Client: The target is a YhcH/YjgK/YiaL family protein from Bacteroidota.

Target sequence: MIIDKVENLDRYALSEDLRAAIKENAKTDTEHFERGKFDIASDDSLFGIRLEYDTKDEGECLWEAHRKYVDVHLILEGEEMVFVNDIQSMKSSKPYVNADDYELFVGEAKDEVVLRKGMFLVLYPNEVHKTSVHHAKPNQVSKVVLKMLALR

Starting nanobody sequence: QVQLQESGGGLVQAGGSLRLSCAASERISSSDIMGWFRQAPGREREFLAQIVWEGDPTYYAESVKDRTTISRDNAKNTVYLEMNNLNADDTGIYFCAAIGVEGRYSPQYTVYWGQGTQVTVSS

The predicted pose of the binder on its target:
């Protein structure tokens, strides 16, 4: 797990394609925000998803992990809590969906972080995470999730 | 929008059993999760059990797993909760929930709650 401000991005050993995608998408204009998947690399090795939602109580949010892609979460507006634990400490609750690259889990948090506007969060396949949880009070989040193939 | 209707609540003697039903107003998607929750007075709603609508993964809260069963009847569009060996701590409002998991690669969730059914355990 990596969490920092986008201005500090160059401190981390990330692929050049991912670094460029983070910098570009951190500038996304939320007034003309078209929700959904968008391509970055022509071979699906790197793409993004634009999301908007209201944050929820922790009990209404689900634990998830991915097998194919590394996640990068970029908050453009709002804030959310993110809970994380290692996959070996979690129990699968819905089997892996290969077409959509997710599996759902139940278990307890090990780490808690607040992801705010101007920050990025990198989550690897072994890191089970619960996102979209409000910190203190409900708010609307505008987010880009970048997906990069974990094994190239 | 799916609507959920719980039934089977009421007064139960300590040591007894409950059997709750939750009927959905429309067909539940194969990828959806159905769950049971309860809320005692003055407490937060707690998870009890869940089931994936198509498939058999079931999961139970540790506190109730030894005496609780969740099941489904796809033809009736209904999910069931059975709980045995009831005690006073089991008193509360029992809610059915449908959790729609939508989206590709980064799933989004929508939780649809039933109205709840009161279960009261007496000695």
């Amino acid at each position: 797990m990596i969490i920092d401000k986008v201005e500090n991005l160059d401190r981390y050993a990330l692929s050049e394609d991912l670094r460029a995608a983070i910098k570009e998408n951190a500038k996304t204009d939320t007034e003309h925000f078209e929700r959904g998947k968008f391509d970055i690399a022509s071979d699906d090795s790197l793409f993004g998803i634009r999301l908007e939602y209201d944050t929820k109580d922790e009990g209404e949010c689900l634990w998830e992990a991915h097998r194919k892609y590394v996640d990068v979460h970029l908050i453009l507006e709002g804030e959310e809590m993110v809970f994380v634990n290692d996959i070996q400490s979690m129990k699968s609750s819905k089997p892996y969906v290969n077409a959509d690259d997710y599996e759902l889990f139940v278990g307890e948090a090990k780490d808690e972080v607040v992801l705010r506007k101007g920050m990025f969060l990198v989550l690897y396949p072994n890191e089970v995470h619960k996102t979209s949880v409000h910190h203190a009070k409900p708010n609307q989040v505008s987010k880009v999730v970048l997906k990069m193939l974990a094994l190239r | 929008q799916v609507q959920l209707q719980e039934s089977g609540g009421g007064l139960v003697q300590a040591g007894g059993s409950l059997r709750l039903s939750c009927a959905a107003s429309e067909r539940i998607s194969s990828s959806d999760i159905m769950g049971w929750f309860r809320q005692a007075p003055g407490r937060e709603r707690e998870f009890l059990a869940q089931i994936v609508w198509e498939g058999d993964p079931t999961y139970y809260a540790e506190s109730v797993k030894d005496r609780t069963t969740i099941s489904r009847d796809n033809a009736k569009n209904t999910v069931y909760l059975e709980m045995n060996n009831l005690n006073a701590d089991d008193t509360g409002i029992y809610f059915c929930a449908a959790i729609g998991v939508e989206g590709r690669y980064s799933p989004q969730y929508t939780v649809y709650w039933g109205q709840g059914t009161q279960v009261t355990v007496s000695s």

Consultant: All structures and outcomes here are computed rather than measured, with effects on binding inferred from models of the complex.

Client: Numbering each chain sequentially, what does Tyr109Gln do in the nanobody's CDR3?

Consultant: It is predicted to weaken binding. Tyr109 lies against the target's Cys61 and Leu62 and hydrogen-bonds to Glu64 and the Leu62 backbone, while its own backbone bonds to Lys56. With glutamine, the complex cannot be modelled reliably, so which contact matters is unclear. The starting design remains the template, the best so far and the basis for further changes.

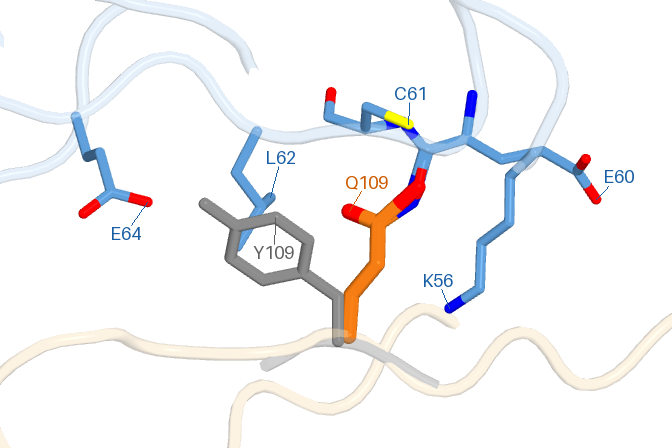
Tyr109Gln beside target Lys56, Glu60, Cys61, Leu62 and Glu64, with the old side chain gray, the new one orange and target residues blue. These views use one predicted model apiece and draw its polar contacts as dashes; the text counts only contacts that most of the models share.

Client: What about Tyr105Gln, in the same loop?

Consultant: Predicted affinity decreases. Tyr105 rests against the target's Phe47, Tyr69 and Asp101, and its backbone hydrogen-bonds to His66, Lys147 and the Asp100 backbone. The glutamine mutant has no dependable binding arrangement. I infer that the broad aromatic ring helps seat this stretch of backbone, which a flexible amide may do poorly.

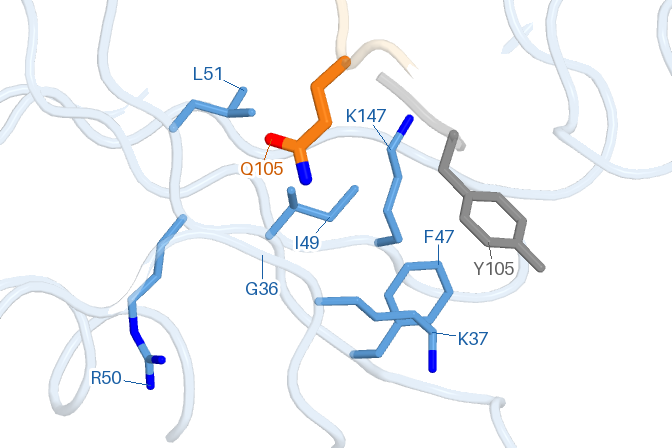
Tyr105Gln, laid onto the template's pose, near target Lys37, Phe47, Ile49, Leu51 and Lys147.

Client: And Ser106Thr, next door?

Consultant: The modelled interface improves, and this mutant becomes the template. Serine only grazes the target's Ile49, Leu51, Glu64, Val145 and Lys147, whereas threonine settles against Leu51. Its extra methyl group probably suits this largely hydrophobic patch. Elsewhere, nanobody Val111 gains contact with target Glu60, while nanobody Tyr59 loses its hold on target Ser92 and Ser93.

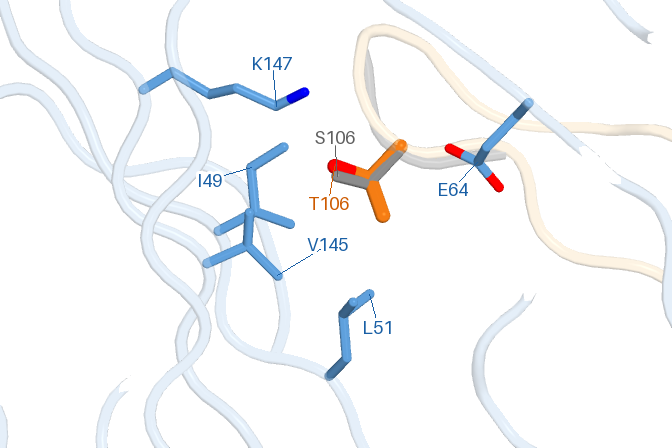
Ser106Thr among target Ile49, Leu51, Glu64, Val145 and Lys147.

Client: How does Gly103Ala fare in CDR3?

Consultant: It brings a large predicted loss. Gly103 only brushes the target's Asp100 and Tyr102, yet adding a methyl group leaves no trustworthy model of the complex. Glycine can adopt backbone angles that other residues resist, so its role may be to shape the loop.

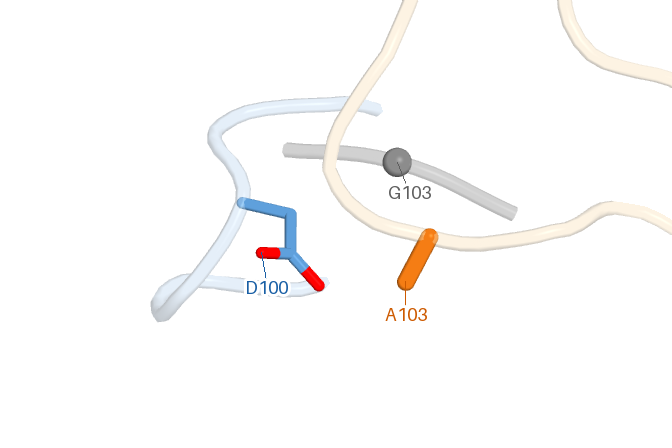
Gly103Ala near target Asp100.

Client: What happens with the charge reversal Arg104Asp?

Consultant: This is predicted to be deleterious. Arg104, in CDR3, lies along the target's Asp100, forms a salt bridge with it and hydrogen-bonds to the Ala99 backbone. Aspartate gives all that up and puts a negative charge beside Asp100, where repulsion is likely. A new contact between nanobody Tyr105 and Asp100 does not make up for it.

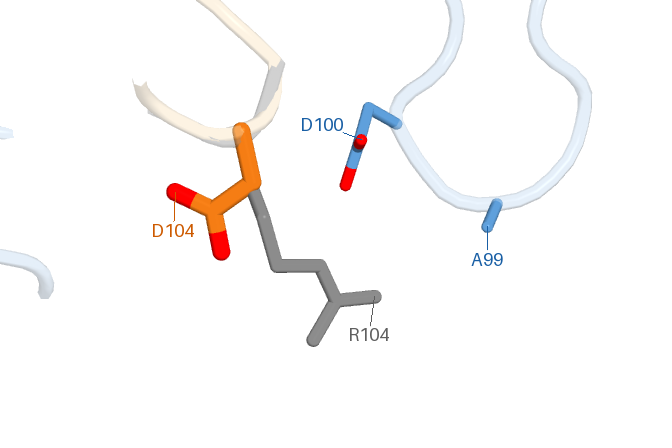
Arg104Asp beside target Ala99 and Asp100.

Client: And Ile99Val, near the start of CDR3?

Consultant: The modelled interface deteriorates sharply. Ile99 makes a hydrophobic contact with the target's Leu62, and with valine the nanobody's placement becomes uncertain. The shorter side chain may reach Leu62 poorly or support the loop less well, but that contact alone hardly explains so large an effect.

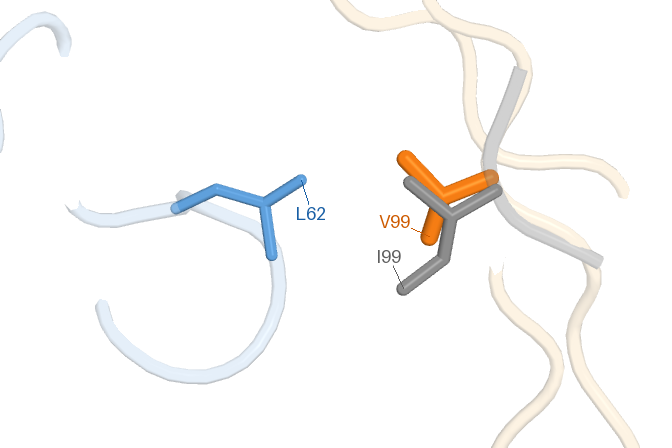
Ile99Val near target Leu62.

Client: What does Tyr109Phe do?

Consultant: Predicted affinity falls. Phenylalanine keeps the contact with the target's Leu62 and the backbone hydrogen bond to Lys56. Lacking the hydroxyl, it loses the bond to Glu64. One possibility is that a ring here is less welcome when it offers the nearby carboxylate no partner.

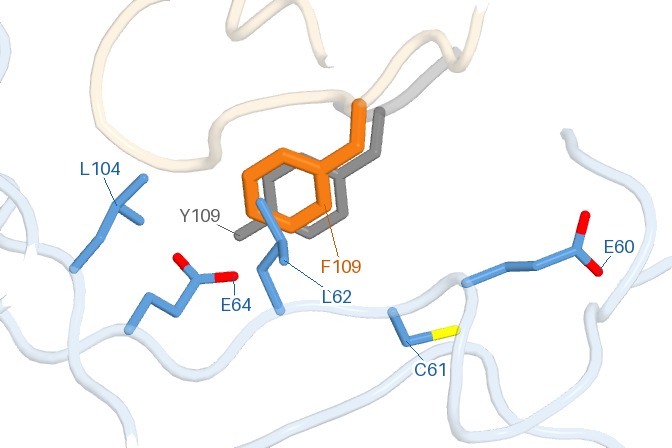
Tyr109Phe near target Glu60, Cys61, Leu62, Glu64 and Leu104.

Client: And Tyr109Ala?

Consultant: That gives a predicted gain and becomes the template. Alanine keeps the same Lys56 and Leu62 contacts as phenylalanine and also lacks the Glu64 bond, so that bond is dispensable. Nanobody Ser31, Pro57 and Val101 now meet target Lys94, Lys91 and Leu62, respectively. Meanwhile, nanobody Ile99 leaves Leu62, and Tyr105 loses its links to target His66 and Tyr69. A small side chain may let the nanobody settle differently, as glutamine and phenylalanine might not.

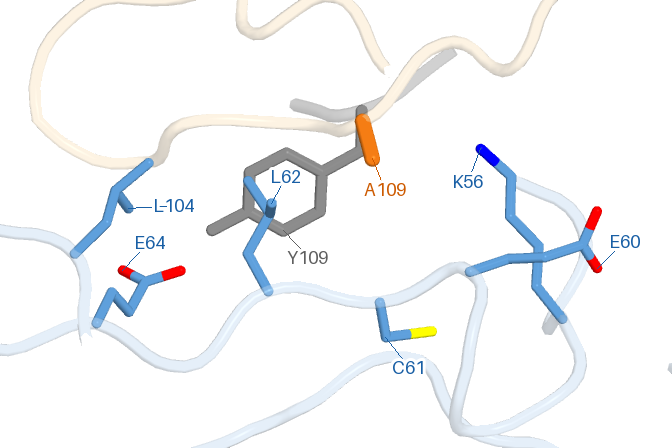
Tyr109Ala near target Lys56, Glu60, Cys61, Leu62, Glu64 and Leu104.

Client: On this template, how does Gly103Ala behave?

Consultant: It is predicted to weaken binding. Where glycine skims the target's Asp100 and Tyr102, alanine makes no consistent contact. Neighbouring Arg104 loses its hydrogen bond to the target's Ala99 backbone, and the recent contacts of Ser31 and Pro57 disappear. That fits a disturbance of loop shape.

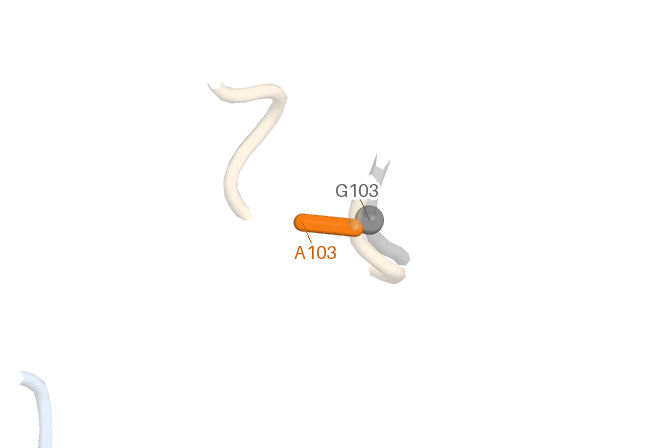
Gly103Ala, with no target residue close enough to be drawn.

Client: What about Pro107Val in CDR3?

Consultant: The change is predicted to be neutral, so the template stays. Like proline, valine sits against the target's Glu64 and Tyr102. It adds a backbone hydrogen bond to Glu64, plausibly through the amide hydrogen that proline lacks, and Tyr105 regains its bond to target His66. Those gains may be offset as nanobody Ser31, Pro57 and Thr106 lose contact with target Lys94, Lys91 and Val145.

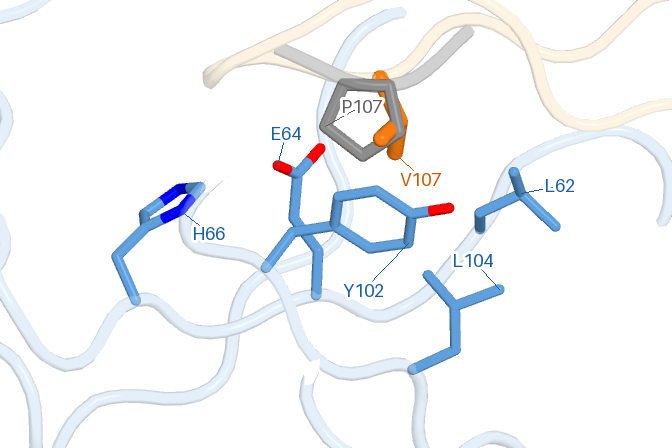
Pro107Val near target Leu62, Glu64, His66, Tyr102 and Leu104.

Client: And Ser31Asn, over in CDR1?

Consultant: Predicted affinity is essentially unchanged, and serine is kept. Ser31 lies against the target's Lys94, which asparagine only just reaches, and nanobody Val52 loses contact with target Ser93. Neither contact seems to carry much weight.

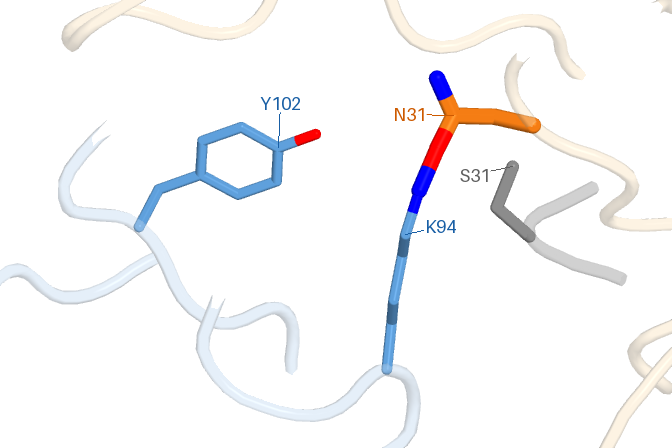
Ser31Asn near target Lys94 and Tyr102.

Client: How does Arg104Ile turn out?

Consultant: Predicted affinity decreases steeply, and no convincing complex emerges. Isoleucine can supply neither arginine's salt bridge to the target's Asp100 nor a side-chain hydrogen bond to the Ala99 backbone. Together with the aspartate result, this suggests that the site wants a long, positive hydrogen-bond donor, and that avoiding repulsion is not enough.

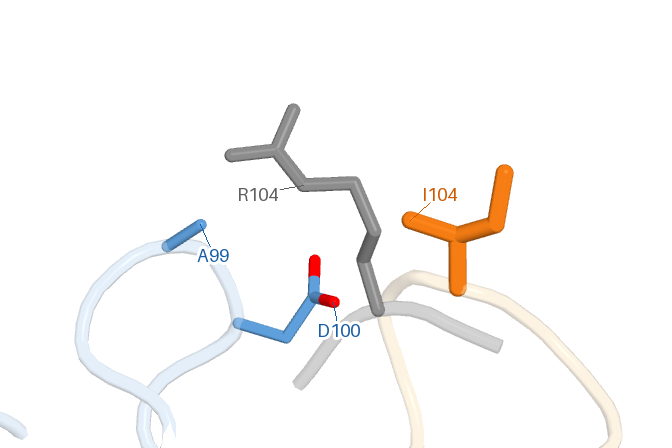
Arg104Ile beside target Ala99 and Asp100.

Client: What does Val52Thr do in CDR2?

Consultant: It is predicted to be beneficial and is carried forward. Valine rests against the target's Ser93, while the similarly shaped threonine touches it only lightly. Nanobody Asp32 gains a salt bridge to target Lys94 as Ser31 loses contact there, and Tyr105 bonds to target His66 again. A hydroxyl may suit these polar surroundings, though threonine's own contacts do not explain the gain.

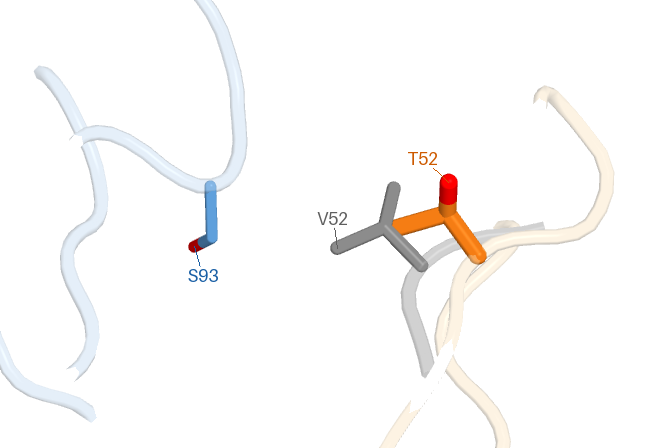
Val52Thr beside target Ser93.

Client: With Thr52 in place, what about Pro107Val?

Consultant: Here the modelled interface deteriorates. Valine again keeps the contacts with the target's Glu64 and Tyr102, adds the backbone bond to Glu64, and costs Thr106 its contact with target Val145. The salt bridge from Asp32 to target Lys94 also goes. The template already has the His66 bond, so valine may have less to offer in return.

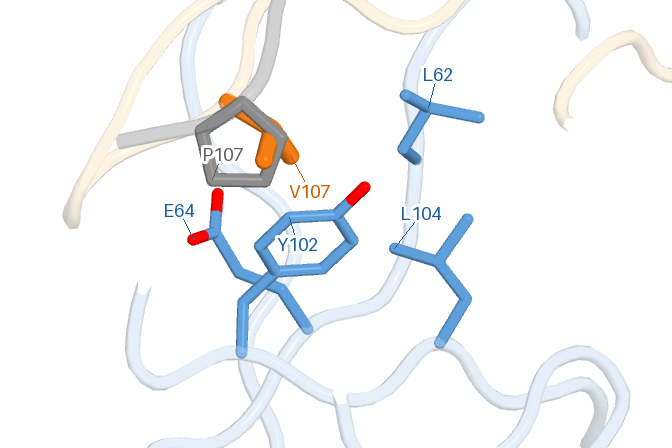
Pro107Val near target Leu62, Glu64, Tyr102 and Leu104.

Client: And Pro57Val in CDR2?

Consultant: Predicted affinity increases, making this the template. Proline lies along the target's Lys91, Ser92 and Ser93, and valine keeps the contacts with Lys91 and Ser93. Thr52 now sits against Ser93 too, although Asp32 loses its salt bridge. Removing proline's backbone constraint may help CDR2 fit this target strand, but the contacts give no clear reason.

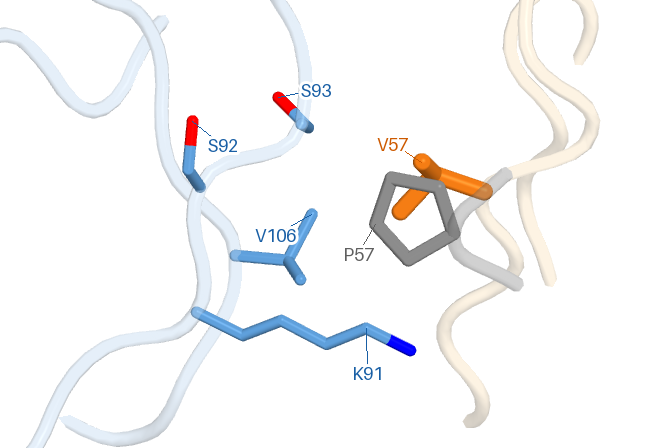
Pro57Val near target Lys91, Ser92, Ser93 and Val106.

Client: What is the effect of Pro107Gly?

Consultant: A large loss is predicted. Glycine gives up proline's contact with the target's Tyr102 and scarcely reaches Glu64. Nanobody Arg104 loses its salt bridge and its bond to target Ala99, and Ile99 replaces Val101 against target Leu62. New contacts from nanobody Gln108 to target Tyr53 and Ser132 do not compensate. Since valine was better tolerated, position 107 probably needs some bulk and backbone restraint.

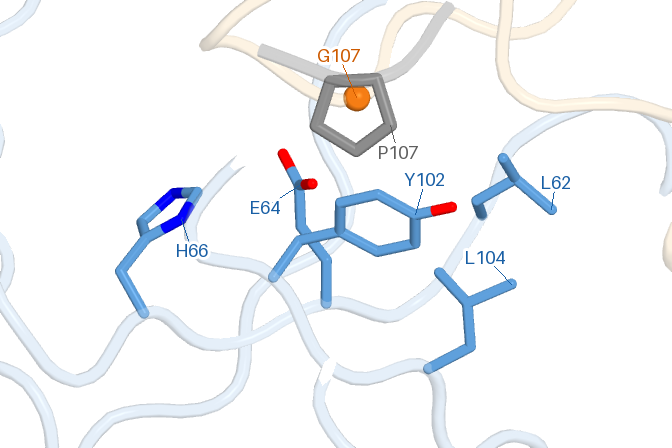
Pro107Gly near target Leu62, Glu64, His66, Tyr102 and Leu104.

Client: And Gly103Ala on the current template?

Consultant: It is predicted to weaken binding greatly. Alanine now presses against the target's Asp100 and Tyr102, where glycine only brushes Tyr102, and Ser31 regains contact with target Lys94. However, Arg104 loses its hold on both Asp100 and Ala99. Across these templates, the likeliest reading is that glycine lets the loop position that arginine.

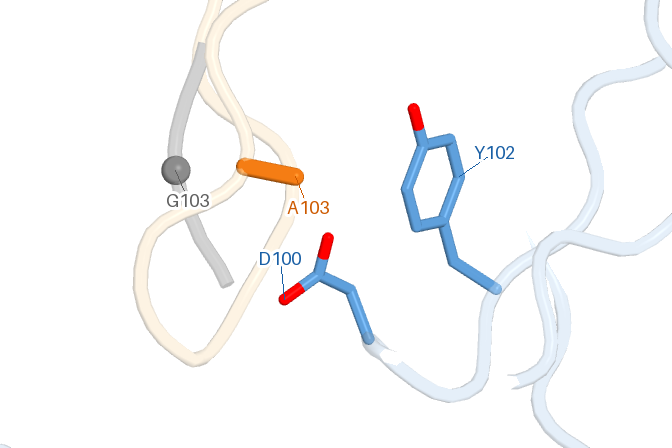
Gly103Ala beside target Asp100 and Tyr102.

Client: What about Gly55Thr in CDR2?

Consultant: The modelled interface improves, and the change is kept. Gly55 has no lasting contact with the target, whereas threonine hydrogen-bonds to the Ser93 backbone and rests against Pro95. Its hydroxyl and methyl groups seem well matched to a polar backbone beside a nonpolar ring. Neighbouring Glu54 also gains a salt bridge with target Lys94.

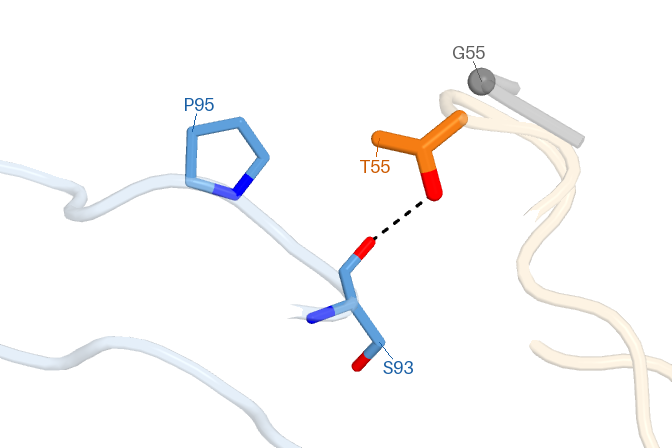
Gly55Thr beside target Ser93 and Pro95.

Client: Which design comes out best overall?

Consultant: The one combining Val52Thr, Gly55Thr, Pro57Val, Ser106Thr and Tyr109Ala. Its interface is modelled with confidence, and it is predicted to bind far better than the starting nanobody.

Final sequence: QVQLQESGGGLVQAGGSLRLSCAASERISSSDIMGWFRQAPGREREFLAQITWETDVTYYAESVKDRTTISRDNAKNTVYLEMNNLNADDTGIYFCAAIGVEGRYTPQATVYWGQGTQVTVSS

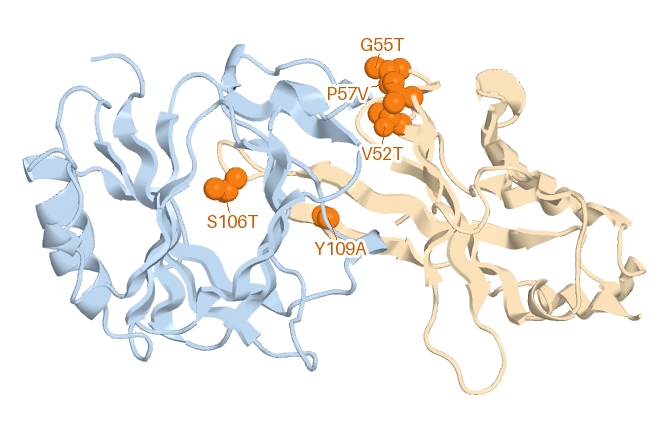
The whole final complex, with the target pale blue, the nanobody pale orange and side chains that differ from the start as orange spheres.

Client: So what does this target want from a binder?

Consultant: The predictions favor a CDR3 with Gly103 followed by a long, positive Arg104 facing the target's Asp100. They favor aromatic Tyr105 against target Phe47 and Ile49, with its backbone bonded to His66, Asp100 and Lys147. Thr106 suits the target's hydrophobic Ile49, Leu51 and Val145, Pro107 fits against Glu64 and Tyr102, and a small Ala109 works beside Leu62.

In CDR2, they favor compact, branched side chains at 52, 55 and 57 along the target's Lys91 to Pro95, with a hydrogen-bonding threonine at 55 and acidic Glu54 facing Lys94. The nanobody's Tyr59 adds hydrogen bonds to target Gly107 and Glu108, and its framework residues Phe37, Phe47 and Trp113 cover target Gly59 and Glu60, though none of these four was varied.

The predictions argue against alanine at 103, an acidic or hydrophobic replacement at 104, glutamine at 105, glycine at 107, and glutamine or phenylalanine at 109. Shortening Ile99 also looks risky, even though it has no firm target contact in the final model.